# Design review: a nanobody against a DUF4279 protein

The starting design was a 116-residue nanobody (VHH), modeled against the strands and neighboring loops of a DUF4279 domain-containing protein from Amycolatopsis. All structures and binding effects described here were computed, and none was measured in an experiment.

Target sequence: MGEIDYRTQGSWAKVSLRVPLGALSLEQVERIVGRPTDLDGRGRPSDHWWIVDFYGKEGESLERQLDLLAEMICTYREGLIEVGRQADGINVFIGWEPRRGQDSVGFDANLISSLAEIGGRIILDIMTDDCDHDCESIS

Starting binder sequence: EVQLVESGGGLVQAGGSLRLSCAASGSDFDPDLMGWYRQAPGKQRVVVASIYDGGITYYSNSVKGRFTISRDNAKNTVYLQMNSLKPEDTAVYYCWLRTLSLEEYWGQGTQVTVSS

Co-folded model of the target and the binder:
């Protein structure tokens, strides 16, 4: 018996590192970190956030984006530690539509240690097949 | 504070099309995710489609292939193109927005009625 084809089933992930500016200006955060913010969907910097996006357009795996995040933290380590002390926090945002039926994500020790060092927290925003307000709200 | 204003609802025959629009306005907000929910009589409000600032989309299985979500980030406006409409698509459609700070806002709703 052949498997049922779930041709409409999608899977995607969106990982971003997000720093709310708080009392700092964008220019101050960019100088401290040593890297400009990525641009928003208007092609401009966000008014209140410094952001690095790791998501791919299609086919980019969550695991690959987490690897890119770890590399970025390593590259900008000292600046990210400093901005973690001065800004209103550092958020790793993970938007994720898992594969249908069953899926998983792992966080290895290197990434966990790097996040702890910069004072980063993880926010998981998981999209599911059955919609209720719990899967859309992370409050 | 953010206000959402929907438009484009109405009555249409089965097989027809409608296009919903929702404009977000307000000061000092950073939209991240915009989308549409719907609530049919006697049923729970459920997601129809959503779209991130960068263009990643989600569709419920019931509308995939028939509905297309899009947004104009310069206007803070999200659109829902609804094709091949069915009587079961009859519902109040609500615009929804979530900011980068995870605050959520809802529109007042616009009625879509699909006659057989």
């Amino acid at each position: 018996m052949g498997e049922i084809d779930y041709r409409t089933q999608g899977s995607w992930a969106k990982v971003s590192l997000r720093v709310p500016l708080g009392a700092l200006s964008l220019e101050q955060v960019e100088r401290i970190v040593g890297r400009p913010t990525d641009l928003d969907g208007r092609g401009r910097p966000s008014d209140h956030w410094w952001i690095v996006d790791f998501y791919g357009k299609e086919g980019e795996s969550l695991e690959r984006q987490l690897d890119l995040l770890a590399e970025m933290i390593c590259t900008y380590r000292e600046g990210l530690i400093e901005v973690g002390r001065q800004a209103d926090g550092i958020n790793v945002f993970i938007g994720w539509e898992p594969r249908r039926g069953q899926d998983s994500v792992g966080f290895d020790a290197n990434l966990i240690s790097s996040l702890a060092e910069i004072g980063g927290r993880i926010i998981l925003d998981i999209m599911t097949d059955d919609c209720d307000h719990d899967c859309e709200s992370i409050s | 504070e953010v206000q959402l204003v929907e438009s484009g609802g109405g009555l249409v025959q089965a097989g027809g099309s409608l296009r919903l629009s929702c404009a977000a306005s307000g000061s000092d907000f950073d939209p991240d995710l915009m989308g549409w929910y719907r609530q049919a009589p006697g049923k729970q409000r459920v997601v129809v489609a959503s779209i991130y600032d960068g263009g990643i989309t989600y569709y419920s299985n019931s509308v995939k292939g028939r509905f297309t979500i899009s947004r104009d980030n310069a206007k803070n406006t999200v659109y829902l193109q609804m094709n091949s409409l069915k009587p079961e698509d009859t519902a109040v459609y609500y615009c929804w927005l979530r900011t980068l700070s995870l605050e959520e806002y809802w529109g007042q709703g616009t009625q879509v009625t699909v006659s057989s």

Numbering runs sequentially along each chain and follows no antibody scheme. In the binder's CDR2, Tyr52, Ile56 and Tyr58 covered a target surface that included Trp12, Lys14, Phe93 and Met127. In CDR1, Asp28 and Asp30 lay against target His48, and Asp32 formed a salt bridge with target Arg18. In CDR3, Arg98 paired with target Asp125, while Leu100 and Leu102 rested on largely nonpolar side chains. This design was the first baseline, and each round was built on and compared with the best design up to that point.

Round 1. Y52L+Y58R replaced two CDR2 tyrosines. Tyr52 had touched target Trp12, Lys14, Phe93 and Met127 and hydrogen-bonded to Asp125. Tyr58 had lain on target Glu97 and Met127 and bonded to the Thr128 backbone. When introduced into this binder, the pair was predicted to impair binding severely, and it was dropped. The variant could not be placed reliably on the target. Lost aromatic packing was a plausible cause, but the two substitutions could not be judged separately.

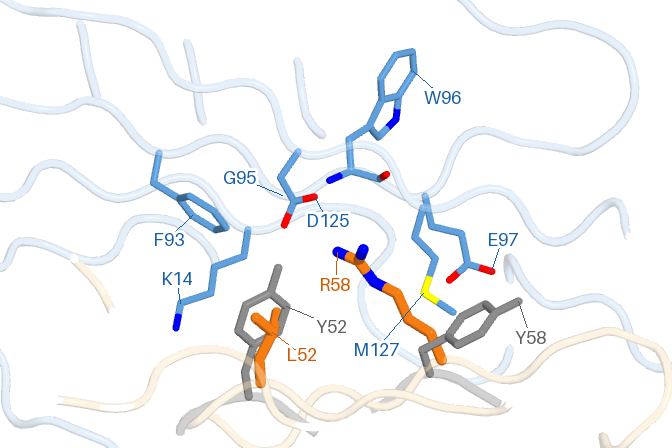
Y52L+Y58R is shown with old side chains in gray, new ones in orange and target residues, including Lys14, Phe93, Glu97, Asp125 and Met127, in blue. In every panel, a dashed line is a polar contact in that particular model; only those that persist from model to model count as bonds in the text.

Round 2. Y52Q changed only Tyr52, exchanging the ring that sat among target Trp12, Phe93 and Met127 for a flexible amide. The variant lost much of its predicted affinity and was set aside. Again, no dependable binding geometry emerged. Glutamine can form hydrogen bonds, but it probably could not both fill this space and reach target Asp125.

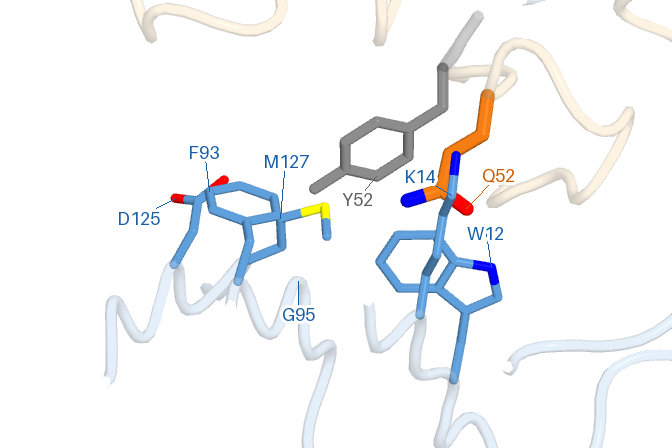
Y52Q is shown with target Trp12, Lys14, Phe93, Asp125 and Met127.

Round 3. D53E+I56F enlarged two CDR2 residues. Binder Asp53 had touched target Asp40 and bonded to the Gly41 backbone, and Ile56 had met target Trp12, Lys14 and Tyr55. In summary, this was a predicted improvement, and it became the baseline. Phe56 kept the isoleucine's partners and also reached the target helix at Tyr6 and Arg7, while binder Thr57 gained a backbone-to-backbone hydrogen bond with Arg7. Glu53 sat near the like charge of target Asp40. The ring's wider coverage seemed the likelier benefit, though neither substitution was tried alone here.

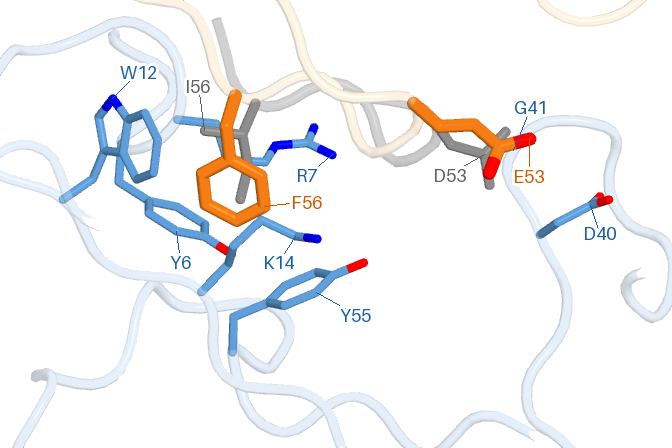
D53E+I56F is shown with target Tyr6, Arg7, Trp12, Asp40, Gly41 and Tyr55.

Round 4. R98E reversed the charge of the CDR3 arginine that formed a salt bridge with target Asp125. Introducing it lowered predicted binding sharply, so the baseline stood. The modeled placement was too uncertain to show new contacts. The likely explanation was that an attraction had become a repulsion between carboxylates, at the same aspartate that accepted the hydrogen bond from binder Tyr52.

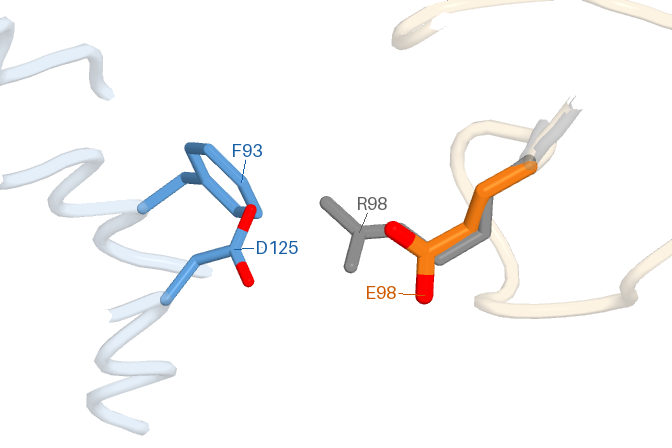
R98E, laid onto the earlier design's pose, is shown with target Phe93 and Asp125.

Round 5. L100F replaced a CDR3 leucine that, in the current baseline, touched target Arg18 and Trp49. Applied to this design, it yielded a tighter predicted binder and was carried forward. Phe100 held both contacts and recovered the one with target Ile51 that leucine had made in the starting design. The larger, flat side chain probably filled this patch more completely.

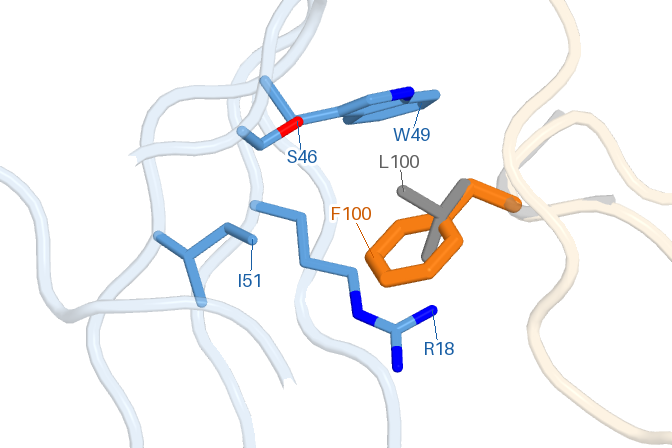
L100F is shown with target Arg18, Ser46, Trp49 and Ile51.

Round 6. G54D+Y58F added a carboxylate to CDR2 and removed a hydroxyl. The Gly54 backbone had bonded to target Arg7. Tyr58 had rested on target Glu97, Met127 and Thr128, with hydrogen bonds to Thr128 and Asp129. When introduced together, the substitutions improved modeled binding, and both entered the baseline. Asp54 kept the backbone bond and added a salt bridge to target Lys14 and a hydrogen bond to Tyr55, although it lay near the target's own Asp53. Phe58 gave up the tyrosine's hydrogen bonds but extended its packing to target Asp129, which now bonded to binder Ser60. Either substitution could have supplied the gain.

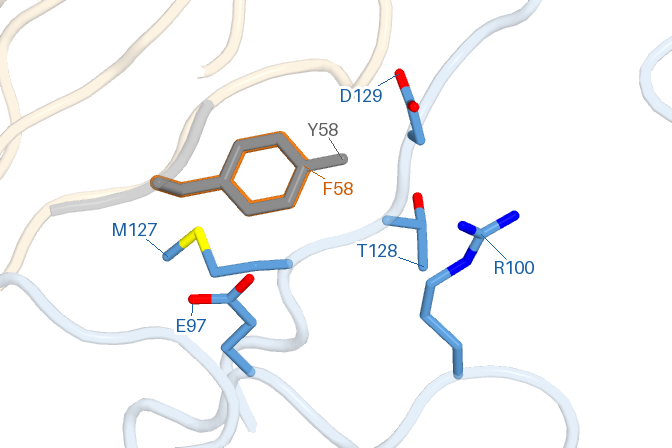
Y58F is shown with target Glu97, Arg100, Met127, Thr128 and Asp129.

Round 7. D54H replaced the new aspartate, which engaged target Arg7, Lys14 and Tyr55. The variant roughly kept its predicted affinity, and Asp54 stayed. His54 lost the salt bridge but retained the backbone bond to target Arg7, bonded to the Leu39 backbone and touched Asp40 and Tyr55. The salt bridge thus appeared dispensable, perhaps offset by the new contacts and by relief of repulsion from target Asp53.

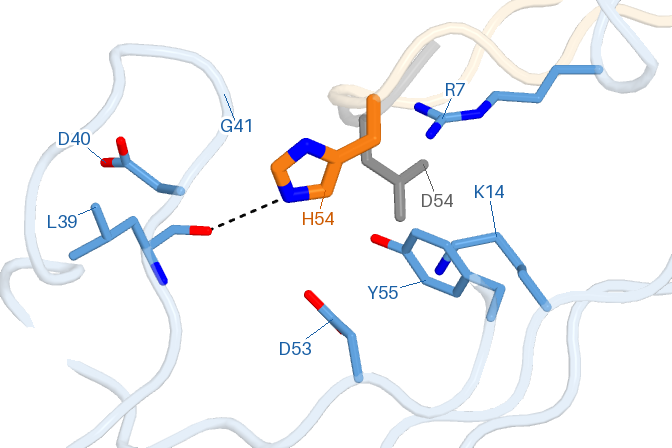
D54H is shown with target Arg7, Lys14, Leu39, Asp40, Asp53 and Tyr55.

Round 8. L33M+Y52P altered Leu33 in CDR1, which touched target Met127, and Tyr52, whose contacts around target Trp12 and Phe93 now included Gly95. The pair yielded a far looser binder in the prediction and was discarded. Met33 still met target Met127, but Pro52 only grazed Trp12, and binder Asp54 lost its bonds to target Arg7 and Lys14. Proline was the stronger suspect, since it removed the aromatic ring and may have distorted CDR2.

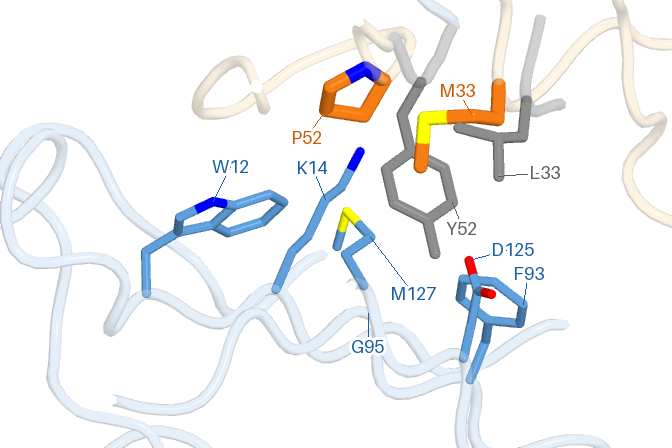
L33M+Y52P is shown with target Trp12, Lys14, Phe93, Asp125 and Met127.

Round 9. D30Y+F58T added a ring in CDR1 and removed one from CDR2. Asp30 had bonded to target His48 and touched Trp49, and Phe58 had covered target Glu97 and Met127 through Asp129. The computed verdict was a large setback, and neither was kept. Tyr30 still bonded to target His48 and reached Pro45, but Thr58 touched only target Trp12, and the binder shifted. Threonine was probably too small to cover the ring's patch, although Tyr30 may have contributed.

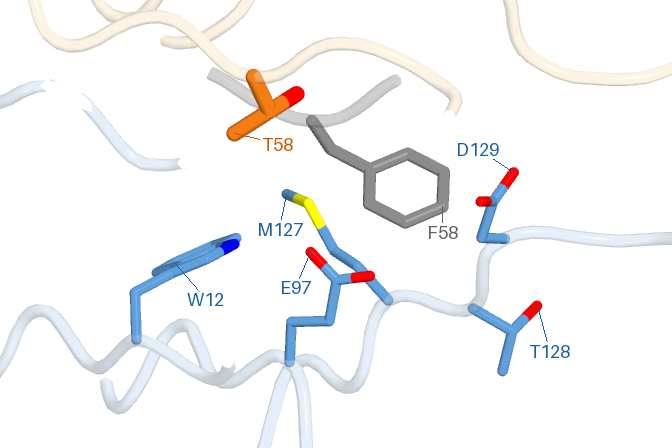
F58T is shown with target Trp12, Glu97, Met127, Thr128 and Asp129.

Round 10. F56V+F58Y shrank Phe56, which spanned target Tyr6, Arg7, Trp12, Lys14 and Tyr55, and returned the hydroxyl to the ring lying on target Glu97 and Met127. Introducing them lowered predicted binding greatly, and the baseline was unchanged. Tyr58 again bonded to the target backbone at Thr128 and Asp129. Val56 reached only target Trp12 and Lys14, and binder Asp54 and Thr57 lost their backbone bonds to Arg7. Since Tyr58 had served in earlier baselines, valine was the likelier cause.

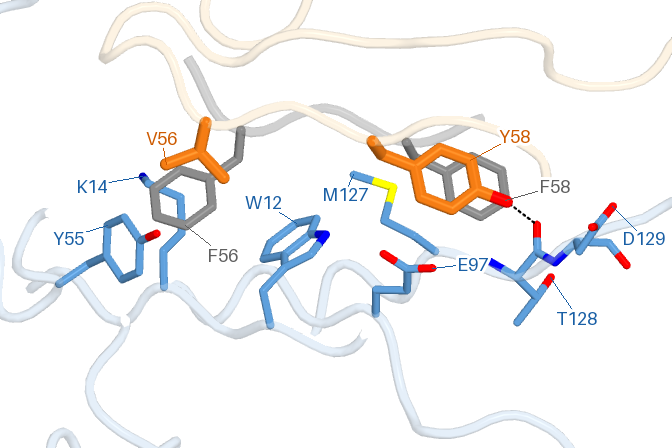
F56V+F58Y is shown with target Trp12, Lys14, Tyr55, Glu97, Met127 and Asp129.

Round 11. Y52F removed just the hydroxyl through which Tyr52 bonded to target Asp125. When introduced into this binder, it was predicted to impair binding heavily and was not adopted. The binder moved, leaving Phe52 against target Lys14 alone, and binder Phe56 lost target Tyr6. This suggested that the hydroxyl held the ring in position for its nonpolar contacts.

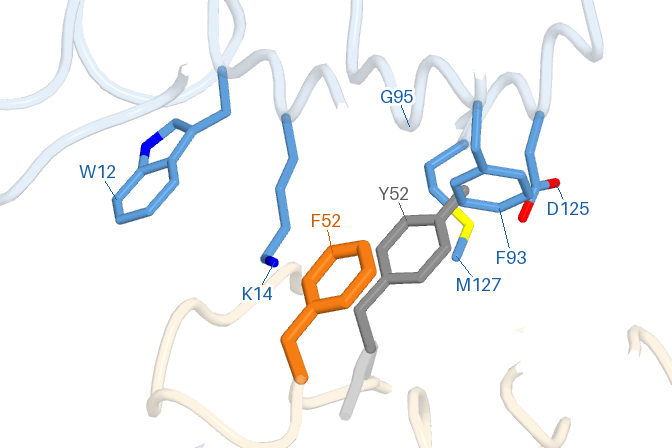
Y52F is shown with target Trp12, Lys14, Phe93, Gly95, Asp125 and Met127.

Round 12. E53D restored the starting residue in place of Glu53, which lay against target Asp40 and bonded to the Gly41 backbone. The variant kept about the same computed affinity, so Glu53 remained. Binder Asp53 made the same bond without the close approach to target Asp40. Either acid seemed adequate, which pointed to Phe56 as the source of the gain in round 3.

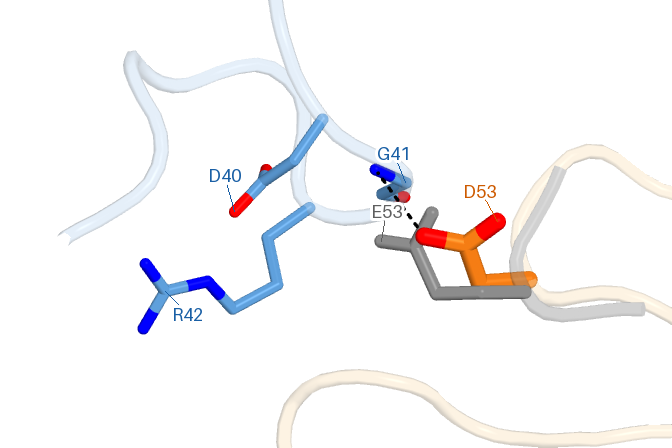
E53D is shown with target Asp40, Gly41 and Arg42.

Round 13. F100Y added a hydroxyl to the CDR3 ring resting on target Arg18, Trp49 and Ile51. The prediction amounted to a neutral change, and Phe100 was retained. Tyr100 touched the same residues and gained no hydrogen bond, so this patch apparently responded to the ring and was indifferent to the hydroxyl.

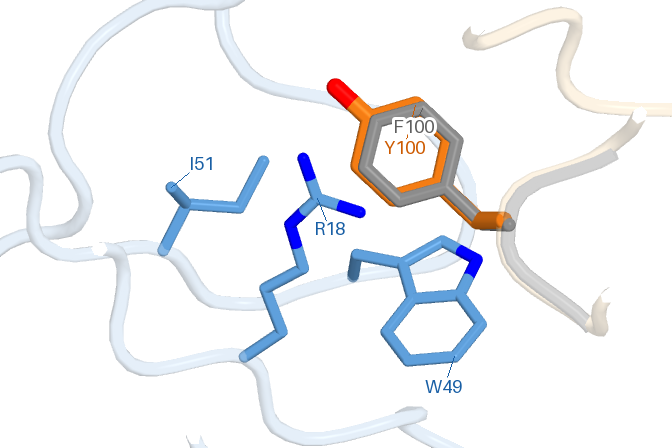
F100Y is shown with target Arg18, Trp49 and Ile51.

Round 14. D30S+F56V shortened Asp30, which contacted target His48 and Trp49, and Phe56, which reached from target Trp12 to the helix. Introducing both was predicted to lower binding steeply, and they were dropped. Ser30 scarcely met the aspartate's partners, and Val56 touched only target Trp12 and Tyr55. As in round 10, the backbone bonds to target Arg7 disappeared. The repetition implicated valine, although the weaker CDR1 contact may have added to the loss.

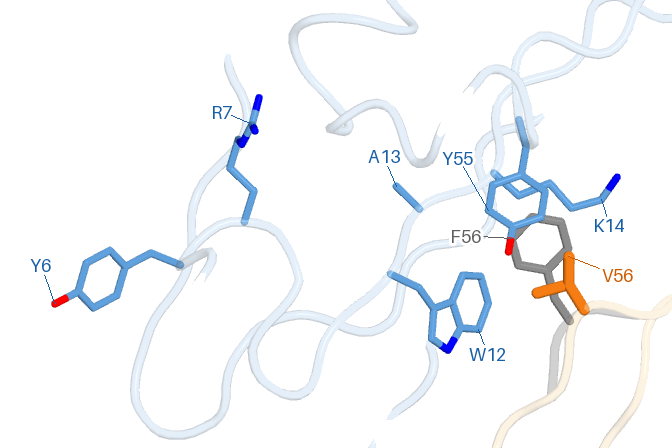
F56V is shown with target Tyr6, Arg7, Trp12, Lys14 and Tyr55.

Round 15. D32L+F56E removed the CDR1 charge paired with target Arg18 and put an acid in place of the ring beside target Tyr6, Arg7 and Trp12. Applied to the baseline, the pair yielded a much looser predicted binder and was not kept. In a shifted pose, Leu32 touched target Phe93, and Glu56 met only target Trp12 and Lys14. The missing salt bridge and the lost helix contact were both plausible causes.

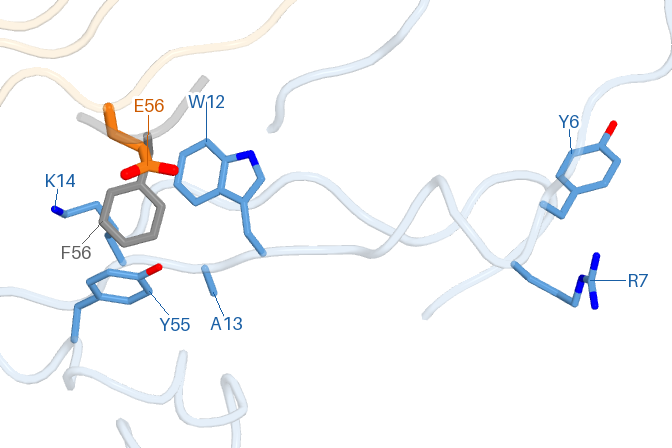
F56E is shown with target Tyr6, Arg7, Trp12, Lys14 and Tyr55.

Round 16. Y52W+E53D enlarged the ring that bonded to target Asp125 and shortened the acid beside target Asp40 and Gly41. When introduced, the pair badly impaired modeled binding, and the baseline held. The binder was displaced, with Trp52 touching only target Met127 and binder Asp53 forming a salt bridge with target Arg18. Because E53D alone had been neutral, tryptophan was probably responsible, being bulkier than tyrosine and lacking its hydroxyl.

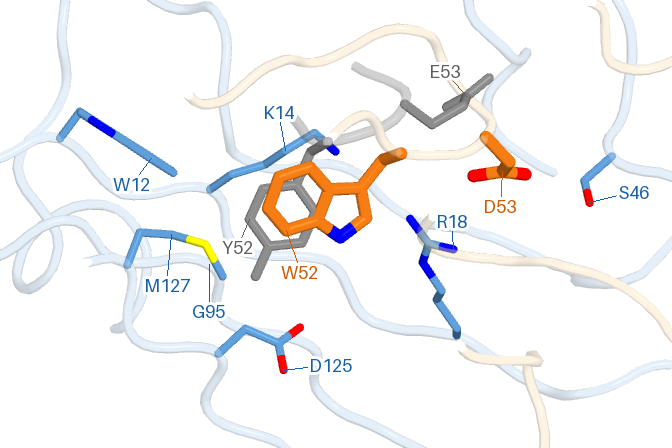
Y52W+E53D is shown with target Trp12, Lys14, Arg18, Asp125 and Met127.

Round 17. L33F+G55A enlarged Leu33, which rested on target Met127, and binder Gly55, which only brushed target Arg7 and Thr8. The variant lost a great deal of predicted affinity and was set aside. Phe33 reached target Trp12, Phe93 and Met127, while binder Tyr52 lost both Met127 and its bond to target Asp125. Ala55 made no consistent contact. The new ring seemed to compete for the tyrosine's space, though replacing glycine could also have strained the loop.

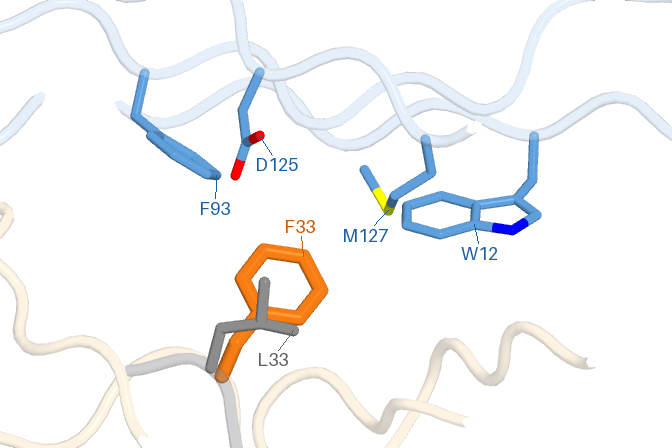
L33F is shown with target Trp12, Phe93, Asp125 and Met127.

The best design overall was the baseline from round 6, carrying D53E+G54D+I56F+Y58F+L100F. It was predicted to bind far better than the starting design, and its interface was modeled with confidence.

Final binder sequence: EVQLVESGGGLVQAGGSLRLSCAASGSDFDPDLMGWYRQAPGKQRVVVASIYEDGFTFYSNSVKGRFTISRDNAKNTVYLQMNSLKPEDTAVYYCWLRTFSLEEYWGQGTQVTVSS

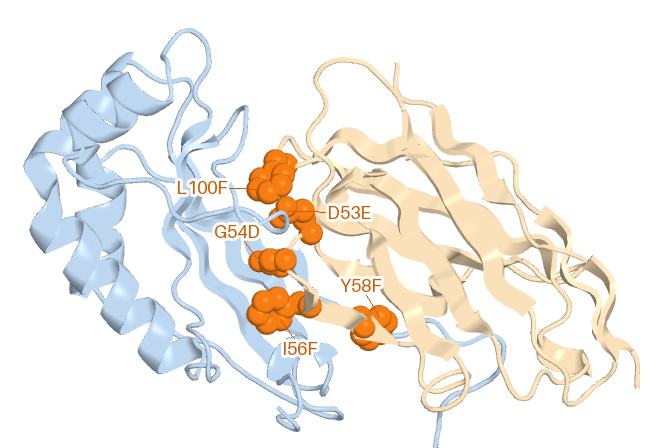
The final complex is shown with the target in pale blue, the binder in pale orange and side chains that differ from the start as orange spheres.

The predictions favored an interface centered on binder Tyr52, with its ring among target Trp12, Phe93 and Met127 and its hydroxyl on Asp125. Every variant that replaced it fared far worse, even with phenylalanine. They also favored Arg98 over an acid opposite that same target aspartate.

Around this center, the predictions favored aromatic side chains: Phe56 reaching the target helix at Tyr6 and Arg7, a ring at binder position 58 over target Glu97 and Met127, and phenylalanine or tyrosine at 100 against target Arg18, Trp49 and Ile51. Binder position 53 accepted either acid, and 54 accepted aspartate or histidine. Binder Asp30, Asp32, Leu33 and Gly55 were changed only in pairs, so keeping them was the cautious choice, with their individual importance unresolved. The models argued against small or acidic residues at 56, a small residue at 58 and added bulk that crowded Tyr52, although that evidence also came from paired substitutions.